The target is a LysR family transcriptional regulator from Bacillota, possibly just one domain of it.

Target sequence: MDTRDLRCFRLVYEEGSINKAAGELFITPQGLRRIIRKLEYEFQAVLFERTSTGTIPTEYGDYLYTHSRELLYHMENIK

Starting nanobody, numbered sequentially along the chain: QVKLEESGGGLVQAGGSLRLSCAASGSTFSKLDMGWFRQAPGKEREFVADISGRRGTTYYADSVKGRFTIYRDNYKNTVYLQMNSLKPEDTAVYYCNAHSDATGVDYWGQGTQVTVSS

Co-folded model of the target and the binder:
């Protein structure tokens, strides 16, 4: 996992939509879904659920998001 | 691209209050995550508070939770840190940060000194 993967997760969370987040990242929705699945494997947790109206975070997704900005800061300061 | 200017620091007695401001110049403020960090002499810079651009979600370090409040005004392109019930341990240089999840870029202000006397 790197900082880009975590930023991708944060954008999906904030937009509630894989397609909208992928547009902001200038990558394909399929590529973004692959990044999210990689994170879910690394965390051993499901982060999002699909619904008819979009992408909704799970309880684990909410926990990760709540701590993610501080986590990003620490990861970026590892030199 | 984004320039940050902090203000509002100063000397205050323990138990007092201060409000820090950070004015941002440049585009896309409403999509930037804004935050405050602080650094006391001889210590590492530490996270204080963050407010997301897209959702306005706030997050606080445990040491300031309940005493500090972060909020933003997207019309004025400004983020604020209201600091109440100040303690000598809050003495530090406070830095404003802007972060883009889309690009991964961070912007930092010059810092403003907060000194809390006992």
């Amino acid at each position: 996992m790197d900082t880009r993967d975590l930023r991708c997760f944060r954008l999906v969370y904030e937009e509630g939509s894989i397609n909208k987040a992928a547009g902001e990242l200038f990558i394909t929705p399929q590529g973004l879904r692959r990044i999210i699945r990689k994170l879910e494997y690394e965390f051993q947790a499901v982060l999002f659920e699909r619904t008819s109206t979009g992408t909704i975070p799970t309880e684990y997704g909410d926990y990760l998001y709540t701590h993610s900005r501080e986590l990003l800061y620490h990861m970026e300061n590892i030199k | 691209q984004v320039k940050l200017e902090e203000s509002g620091g100063g000397l205050v007695q323990a138990g007092g209050s201060l409000r820090l401001s950070c004015a941002a110049s440049g585009s896309t403020f409403s999509k930037l995550d804004m935050g405050w960090f602080r650094q006391a002499p001889g210590k590492e810079r530490e996270f204080v508070a963050d407010i997301s651009g897209r959702r306005g979600t706030t997050y606080y370090a445990d040491s300031v939770k309940g005493r500090f409040t972060i909020y933003r005004d997207n019309y004025k392109n400004t983020v604020y840190l209201q600091m109440n019930s100040l303690k000598p341990e809050d003495t530090a240089v406070y830095y404003c940060n802007a972060h883009s999840d889309a690009t991964g870029v961070d912007y930092w202000g010059q810092g403003t000194q907060v000194t809390v006397s006992s």

Nothing here was measured: every structure and every effect on binding is a computed prediction.

Q: The binder's H99 and D106, both in CDR3, meet the target's R69, H99 by packing and D106 through a salt bridge. D106 also sits near the like charge of target E76. Is H99E with D106L an upgrade?

A: No, it is predicted to be a large downgrade, and the starting design remains the current lead. The variant cannot be placed on the target with confidence. Leucine cannot form a salt bridge, which may be part of the trouble, but this trial does not separate the two swaps.

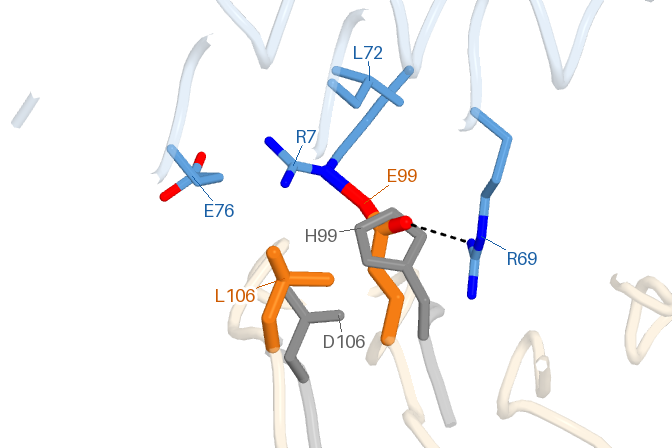
H99E and D106L beside target R7, R69, L72 and E76, with old side chains gray, new ones orange and target residues blue. Here and below, any dashes link polar atoms that lie close in one sampled model; the text follows the consensus of the predictions, so the two can differ.

Q: In the binder, D33 of CDR1 forms a salt bridge with target R10 but lies close to target E14, and N97 of CDR3 hydrogen-bonds to target R69. If we order the variant with D33S and N97D, should we expect it to bind better or worse than the current lead?

A: Neither; predicted binding is about the same, and the swaps are not kept. S33 only grazes R10. D97 gains a salt bridge with R69 while the binder's D50 loses its own, so the arginine may simply have changed partners.

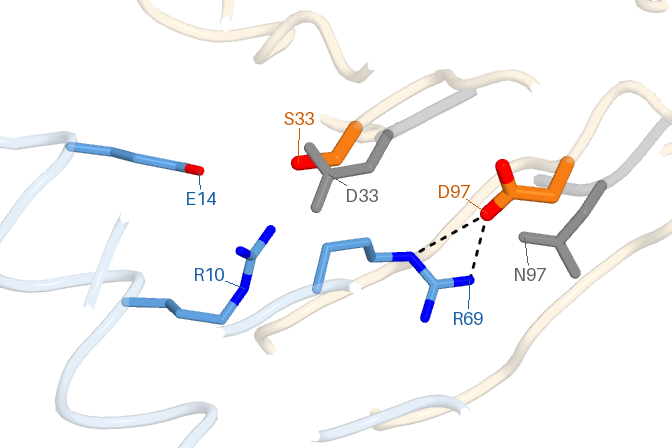
D33S and N97D with target R10, E14 and R69.

Q: The binder's D101, in CDR3, packs against target R10 and L11, forms a salt bridge with R10 and has a backbone hydrogen bond to target R7. It too lies near the target's acidic E14. Which direction does binding move with D101I?

A: Sharply downward in the prediction, so the current lead stands. No reliable complex emerges. Isoleucine might suit L11, but it cannot pair with R10, and that pairing probably outweighs any repulsion from E14.

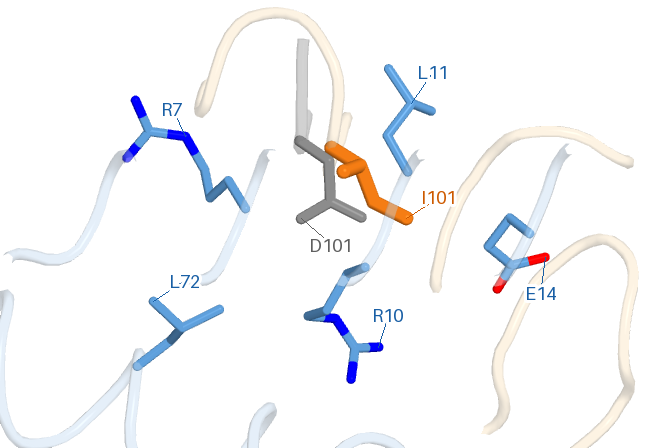
D101I among target R7, R10, L11, E14 and L72.

Q: In CDR2, the binder's R54 rests on target E14 and forms salt bridges with E14, E15 and E24. Suppose R54G were present. Would the nanobody become a poorer binder?

A: Yes, a much poorer one by prediction, and the swap is dropped. The binding mode becomes uncertain. Glycine takes away both the reach and the positive charge that suit this cluster of glutamates, which suggests that R54 is an anchor.

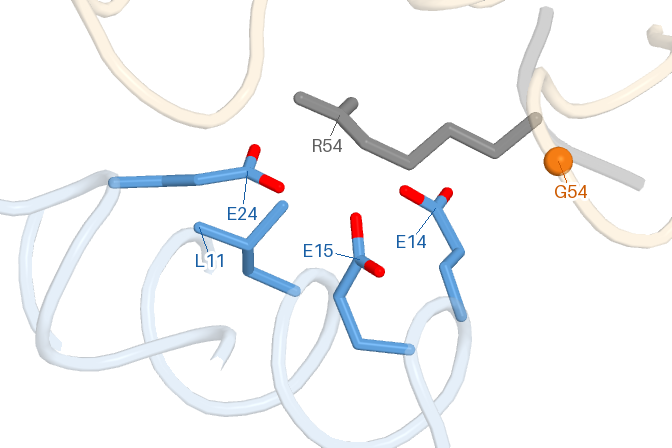
R54G facing target L11, E14, E15 and E24.

Q: The binder's T57, in CDR2, packs against target Y65, while its T103, in CDR3, just brushes target R7. Is T57V with T103S an upgrade?

A: Yes, a predicted upgrade, and this variant becomes the current lead. V57 still lies against Y65 and S103 still brushes R7. Valine is shaped like threonine with a methyl in place of the hydroxyl, which might suit an aromatic neighbour. The contacts themselves do not explain the gain, however, and neither swap can claim it alone.

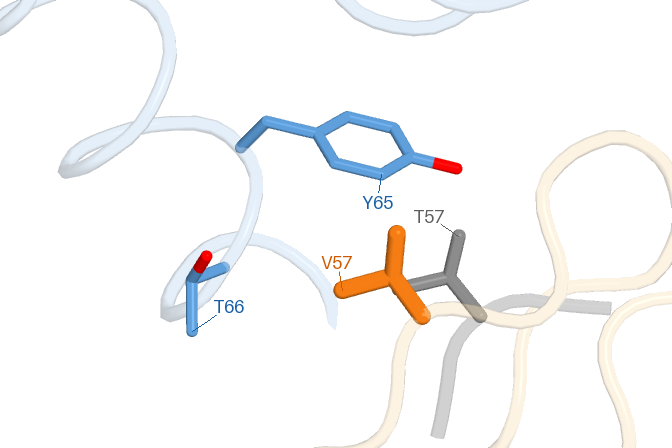
T57V next to target Y65 and T66.

Q: The binder's A102, in CDR3, makes only light contact with target R7, L11, E24 and L25. Would an A102L variant bind better or worse than the current lead?

A: Worse; predicted binding drops, and alanine stays. L102 does pack against L11 and E24, but the binder's R55 loses its packing on target Y13. Perhaps the larger side chain fits only by shifting its surroundings, and it also brings a greasy group up to a charged glutamate.

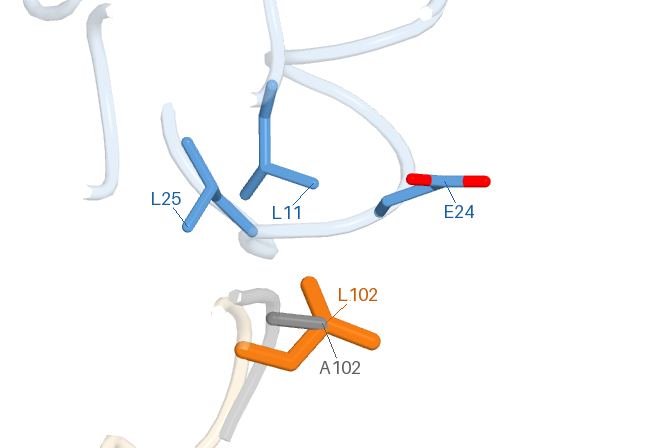
A102L with target L11, E24 and L25.

Q: Back at the binder's H99, which lies against target R69, which direction does binding move with H99Y?

A: Downward, according to the model, and the current lead is unchanged. Y99 packs against target R7, R69, L72 and E76 and hydrogen-bonds to E76. These contacts do not account for the decline, and they show that touching more of the target need not improve a design.

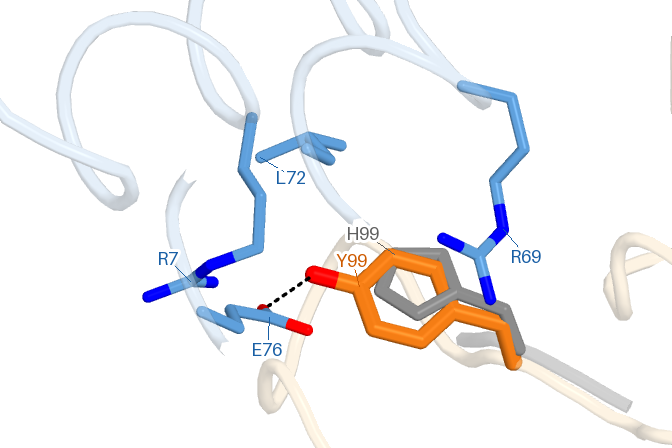
H99Y among target R7, R69, L72 and E76.

Q: The binder's D33 still pairs with target R10 while sitting near the negative charge of target E14. Suppose D33V were present. Would this be a poorer binder?

A: No, it is predicted to be a better one, and D33V joins the current lead. V33 only skims target R10, E14 and Y65. Nearby, the binder's S52 trades a hydrogen bond to Y65 for packing, and its R54 loses its hold on E14.

Removing an acid from beside E14 may repay the lost salt bridge, especially with the binder's D101 available to pair with R10. Serine also removed that charge without a net gain, but it came with N97D, so we cannot tell whether valine's hydrophobic character matters too.

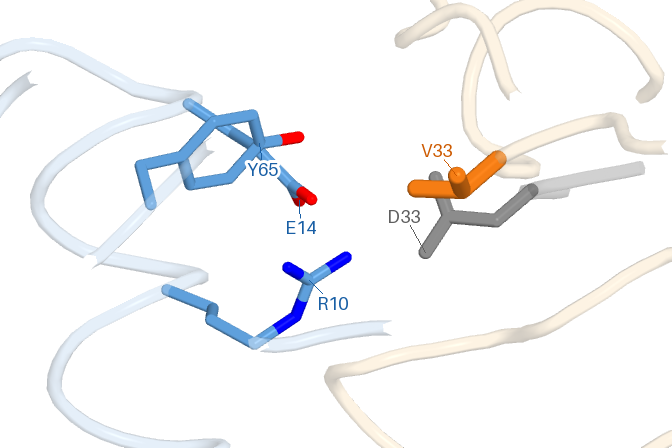
D33V near target R10, E14 and Y65.

Q: In the binder's CDR3, S100 lightly touches target R7. Its neighbour D101 keeps its salt bridge with target R10 and its backbone bond to R7, and now packs against R10 and E14. Is S100Q with D101W an upgrade?

A: No, the prediction is a severe downgrade, and both swaps are discarded. The model finds no convincing way to seat this binder. S100Q may contribute, but the result echoes D101I: in each case a hydrophobic side chain replaces the acid that pairs with R10.

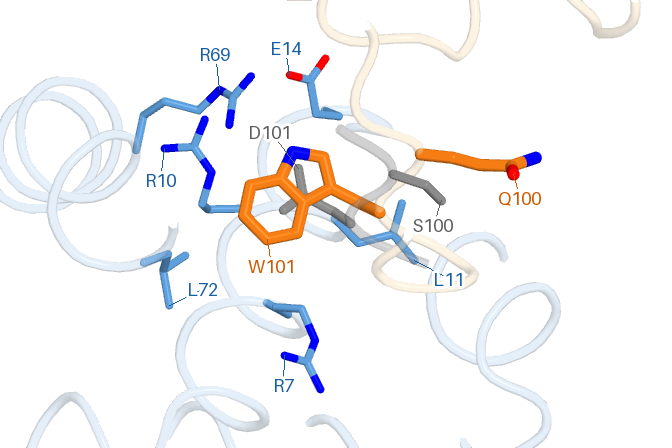
D101W and S100Q with target R7, R10, L11, E14, R69 and L72.

Q: The binder's D106 forms a salt bridge with target R69, at the price of lying near target E76. If we order D106W, should we expect better or worse binding than with the current lead?

A: Worse; modelled binding falls, so the aspartate remains. W106 spreads over target R69, L72, Y73 and E76 and hydrogen-bonds to E76. The binder's D50 picks up a salt bridge with R69, but its H99 loses its packing there. The broad ring seems a poor substitute for a charge at this spot, which also fits the earlier trial containing D106L.

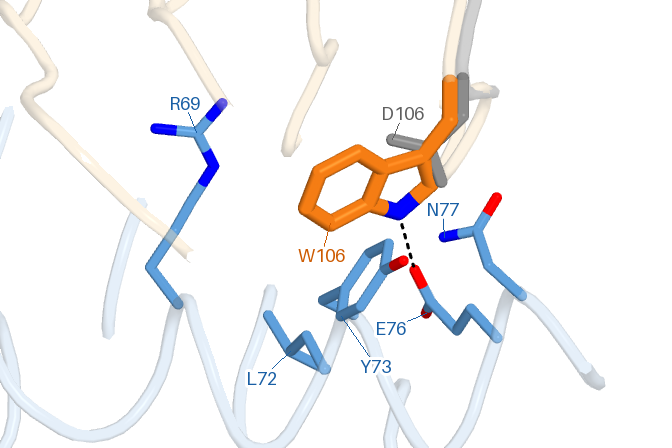
D106W beside target R69, L72, Y73, E76 and N77.

Q: The binder's small S52, in CDR2, packs against target Y65. Which direction does binding move with S52R?

A: Steeply downward in the model, and the swap is rejected. R52 reaches target E14 and E15 and forms salt bridges with them, but the contact with Y65 goes. So do the binder's R55 packing on target Y13 and its Y59 hydrogen bond to target H67. With R54 and R55 already close by, another long, positive side chain may crowd the loop.

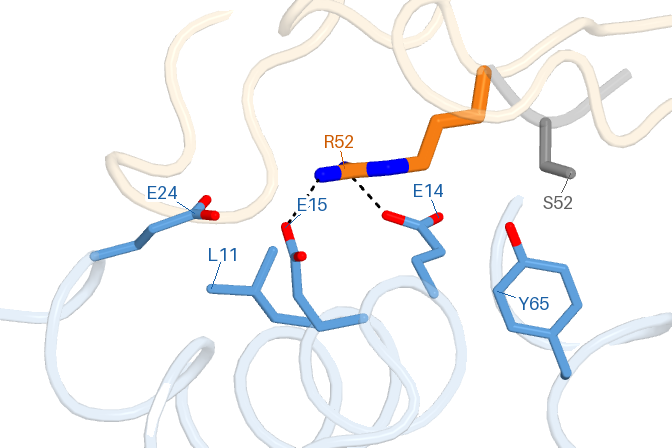
S52R with target L11, E14, E15, E24 and Y65.

Q: S52 of the binder therefore still rests on target Y65, while G104, in CDR3, hardly touches target R7. Suppose S52P and G104S were both present. Would this be a poorer binder?

A: Yes, a poorer one is predicted, and neither swap is carried forward. P52 keeps the contact with Y65, and S104 packs against R7. Yet the binder's V57 comes off Y65, its Y59 loses the bond to target H67, and its D101 loses the backbone bond to R7. Adding a proline and removing a glycine both restrict a backbone, so either could have disturbed its loop.

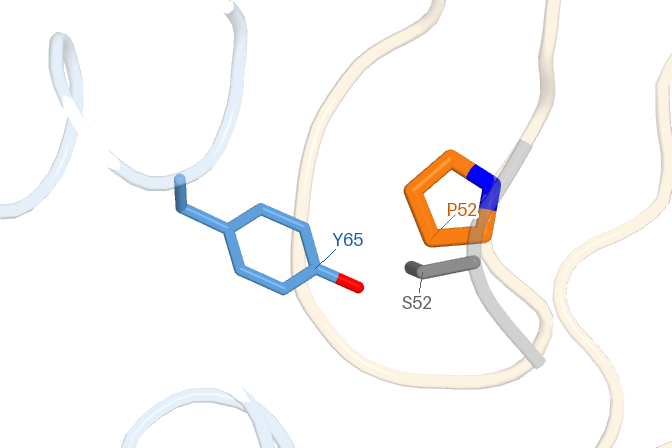
S52P against target Y65.

Q: In the current lead, the binder's A102 hydrogen-bonds to target R7 through the backbone. Is A102G an upgrade?

A: No, a computed downgrade, so A102 is retained. The backbone bond survives, although the binder's D101 no longer packs against target E14. Glycine may leave the loop too flexible. Since leucine also did worse, alanine looks like a good compromise between too much side chain and none.

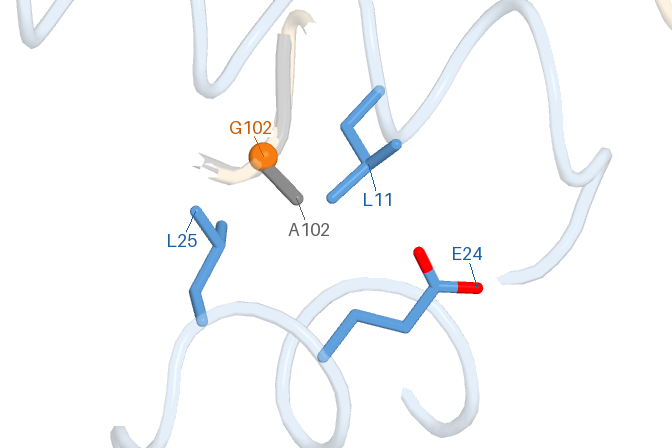
A102G near target L11, E24 and L25.

Q: The binder's N97 hydrogen-bonds to target R69. Should we expect an N97E variant to bind better or worse than the current lead?

A: Worse; binding is expected to weaken, and asparagine stays. E97 forms a salt bridge with R69, while the binder's D101 loses its packing on target E14. With the binder's D50 and D106 already near R69, a further acid may add little, and the longer side chain may fit less well. That agrees with the flat result when N97D accompanied D33S.

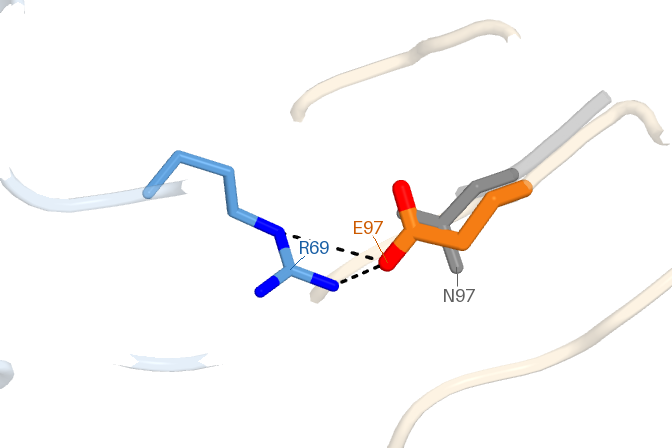
N97E facing target R69.

Q: The binder's Y59, in CDR2, packs against target T66 and H67 and hydrogen-bonds to H67. Which direction does binding move with Y59V?

A: Strongly upward in the prediction, making this variant the current lead. V59 gives up H67 and packs against target Y65 and T66. Elsewhere, the binder's R54 gains a salt bridge with target E24 and its R55 gains a hydrogen bond to the backbone of target E14, though some packing by the binder's D50, S52 and R55 is lost. A compact hydrophobic side chain may let CDR2 settle more comfortably than the long tyrosine did.

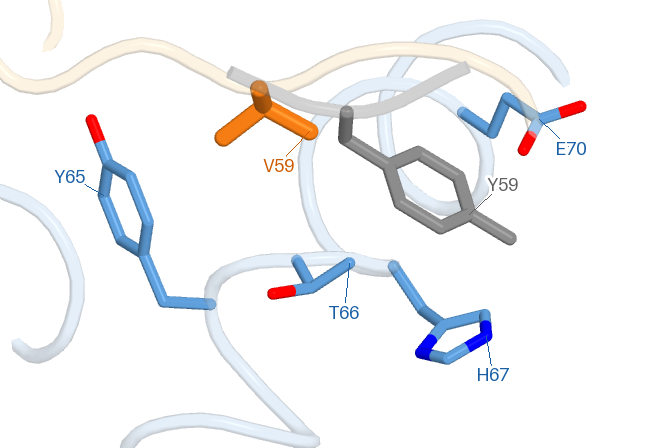
Y59V with target Y65, T66, H67 and E70.

Q: The binder's R55, in CDR2, hydrogen-bonds to the backbone of target Y13 and E14. Suppose R55Y were present. Would this be a poorer binder?

A: No, it is predicted to be about as good as before, and the current lead is kept. Y55 packs against target E15 in place of those bonds, and the binder's D50 regains its packing on target R69. The new contacts may offset the lost ones, so arginine seems less essential here than at 54.

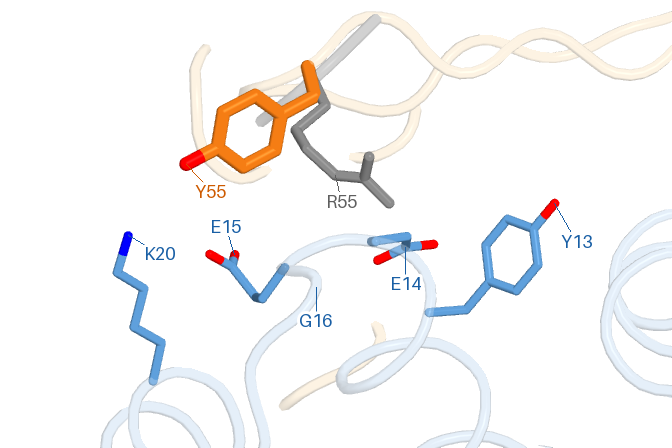
R55Y beside target Y13, E14, E15, G16 and K20.

The best design overall carries D33V, T57V, Y59V and T103S. It is predicted to bind far better than the starting nanobody, with a confidently modelled interface.

Final sequence: QVKLEESGGGLVQAGGSLRLSCAASGSTFSKLVMGWFRQAPGKEREFVADISGRRGVTVYADSVKGRFTIYRDNYKNTVYLQMNSLKPEDTAVYYCNAHSDASGVDYWGQGTQVTVSS

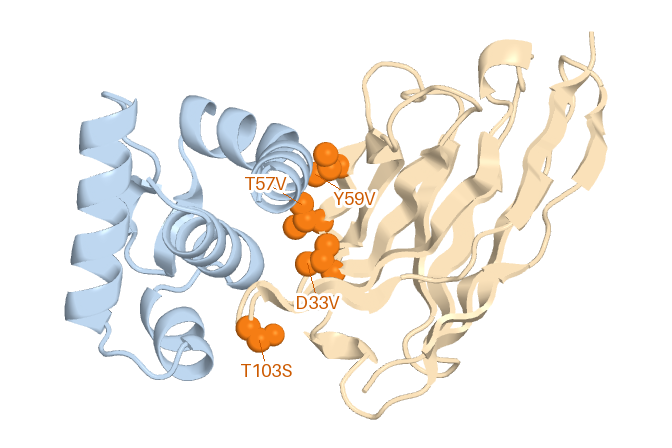
The whole final complex, with the target pale blue, the binder pale orange and the side chains that differ from the start shown as orange spheres.

So what does this mostly helical surface want from a binder? The predictions favor well-placed complementary charges: an arginine at binder position 54 for target E14, E15 and E24, an aspartate at 101 for target R10, and another at 106 for target R69. Around R69 they also favor keeping the binder's N97 and H99. The binder's framework residues F37, R45, F47 and W108 cover target R69, E70 and Y73, though no trial tests them.

Near target Y65 and T66, the predictions favor compact hydrophobic side chains, with valine at binder position 59 most clearly and at 57 only as part of a pair of swaps. They prefer valine to aspartate at 33, serine at 52 and alanine at 102, while 55 accepts arginine or tyrosine. They disfavor stripping the charge from 54, 101 or 106, adding bulk at 52, 99 or 102, and introducing a charge at 52 or 97 merely because it can make another salt bridge.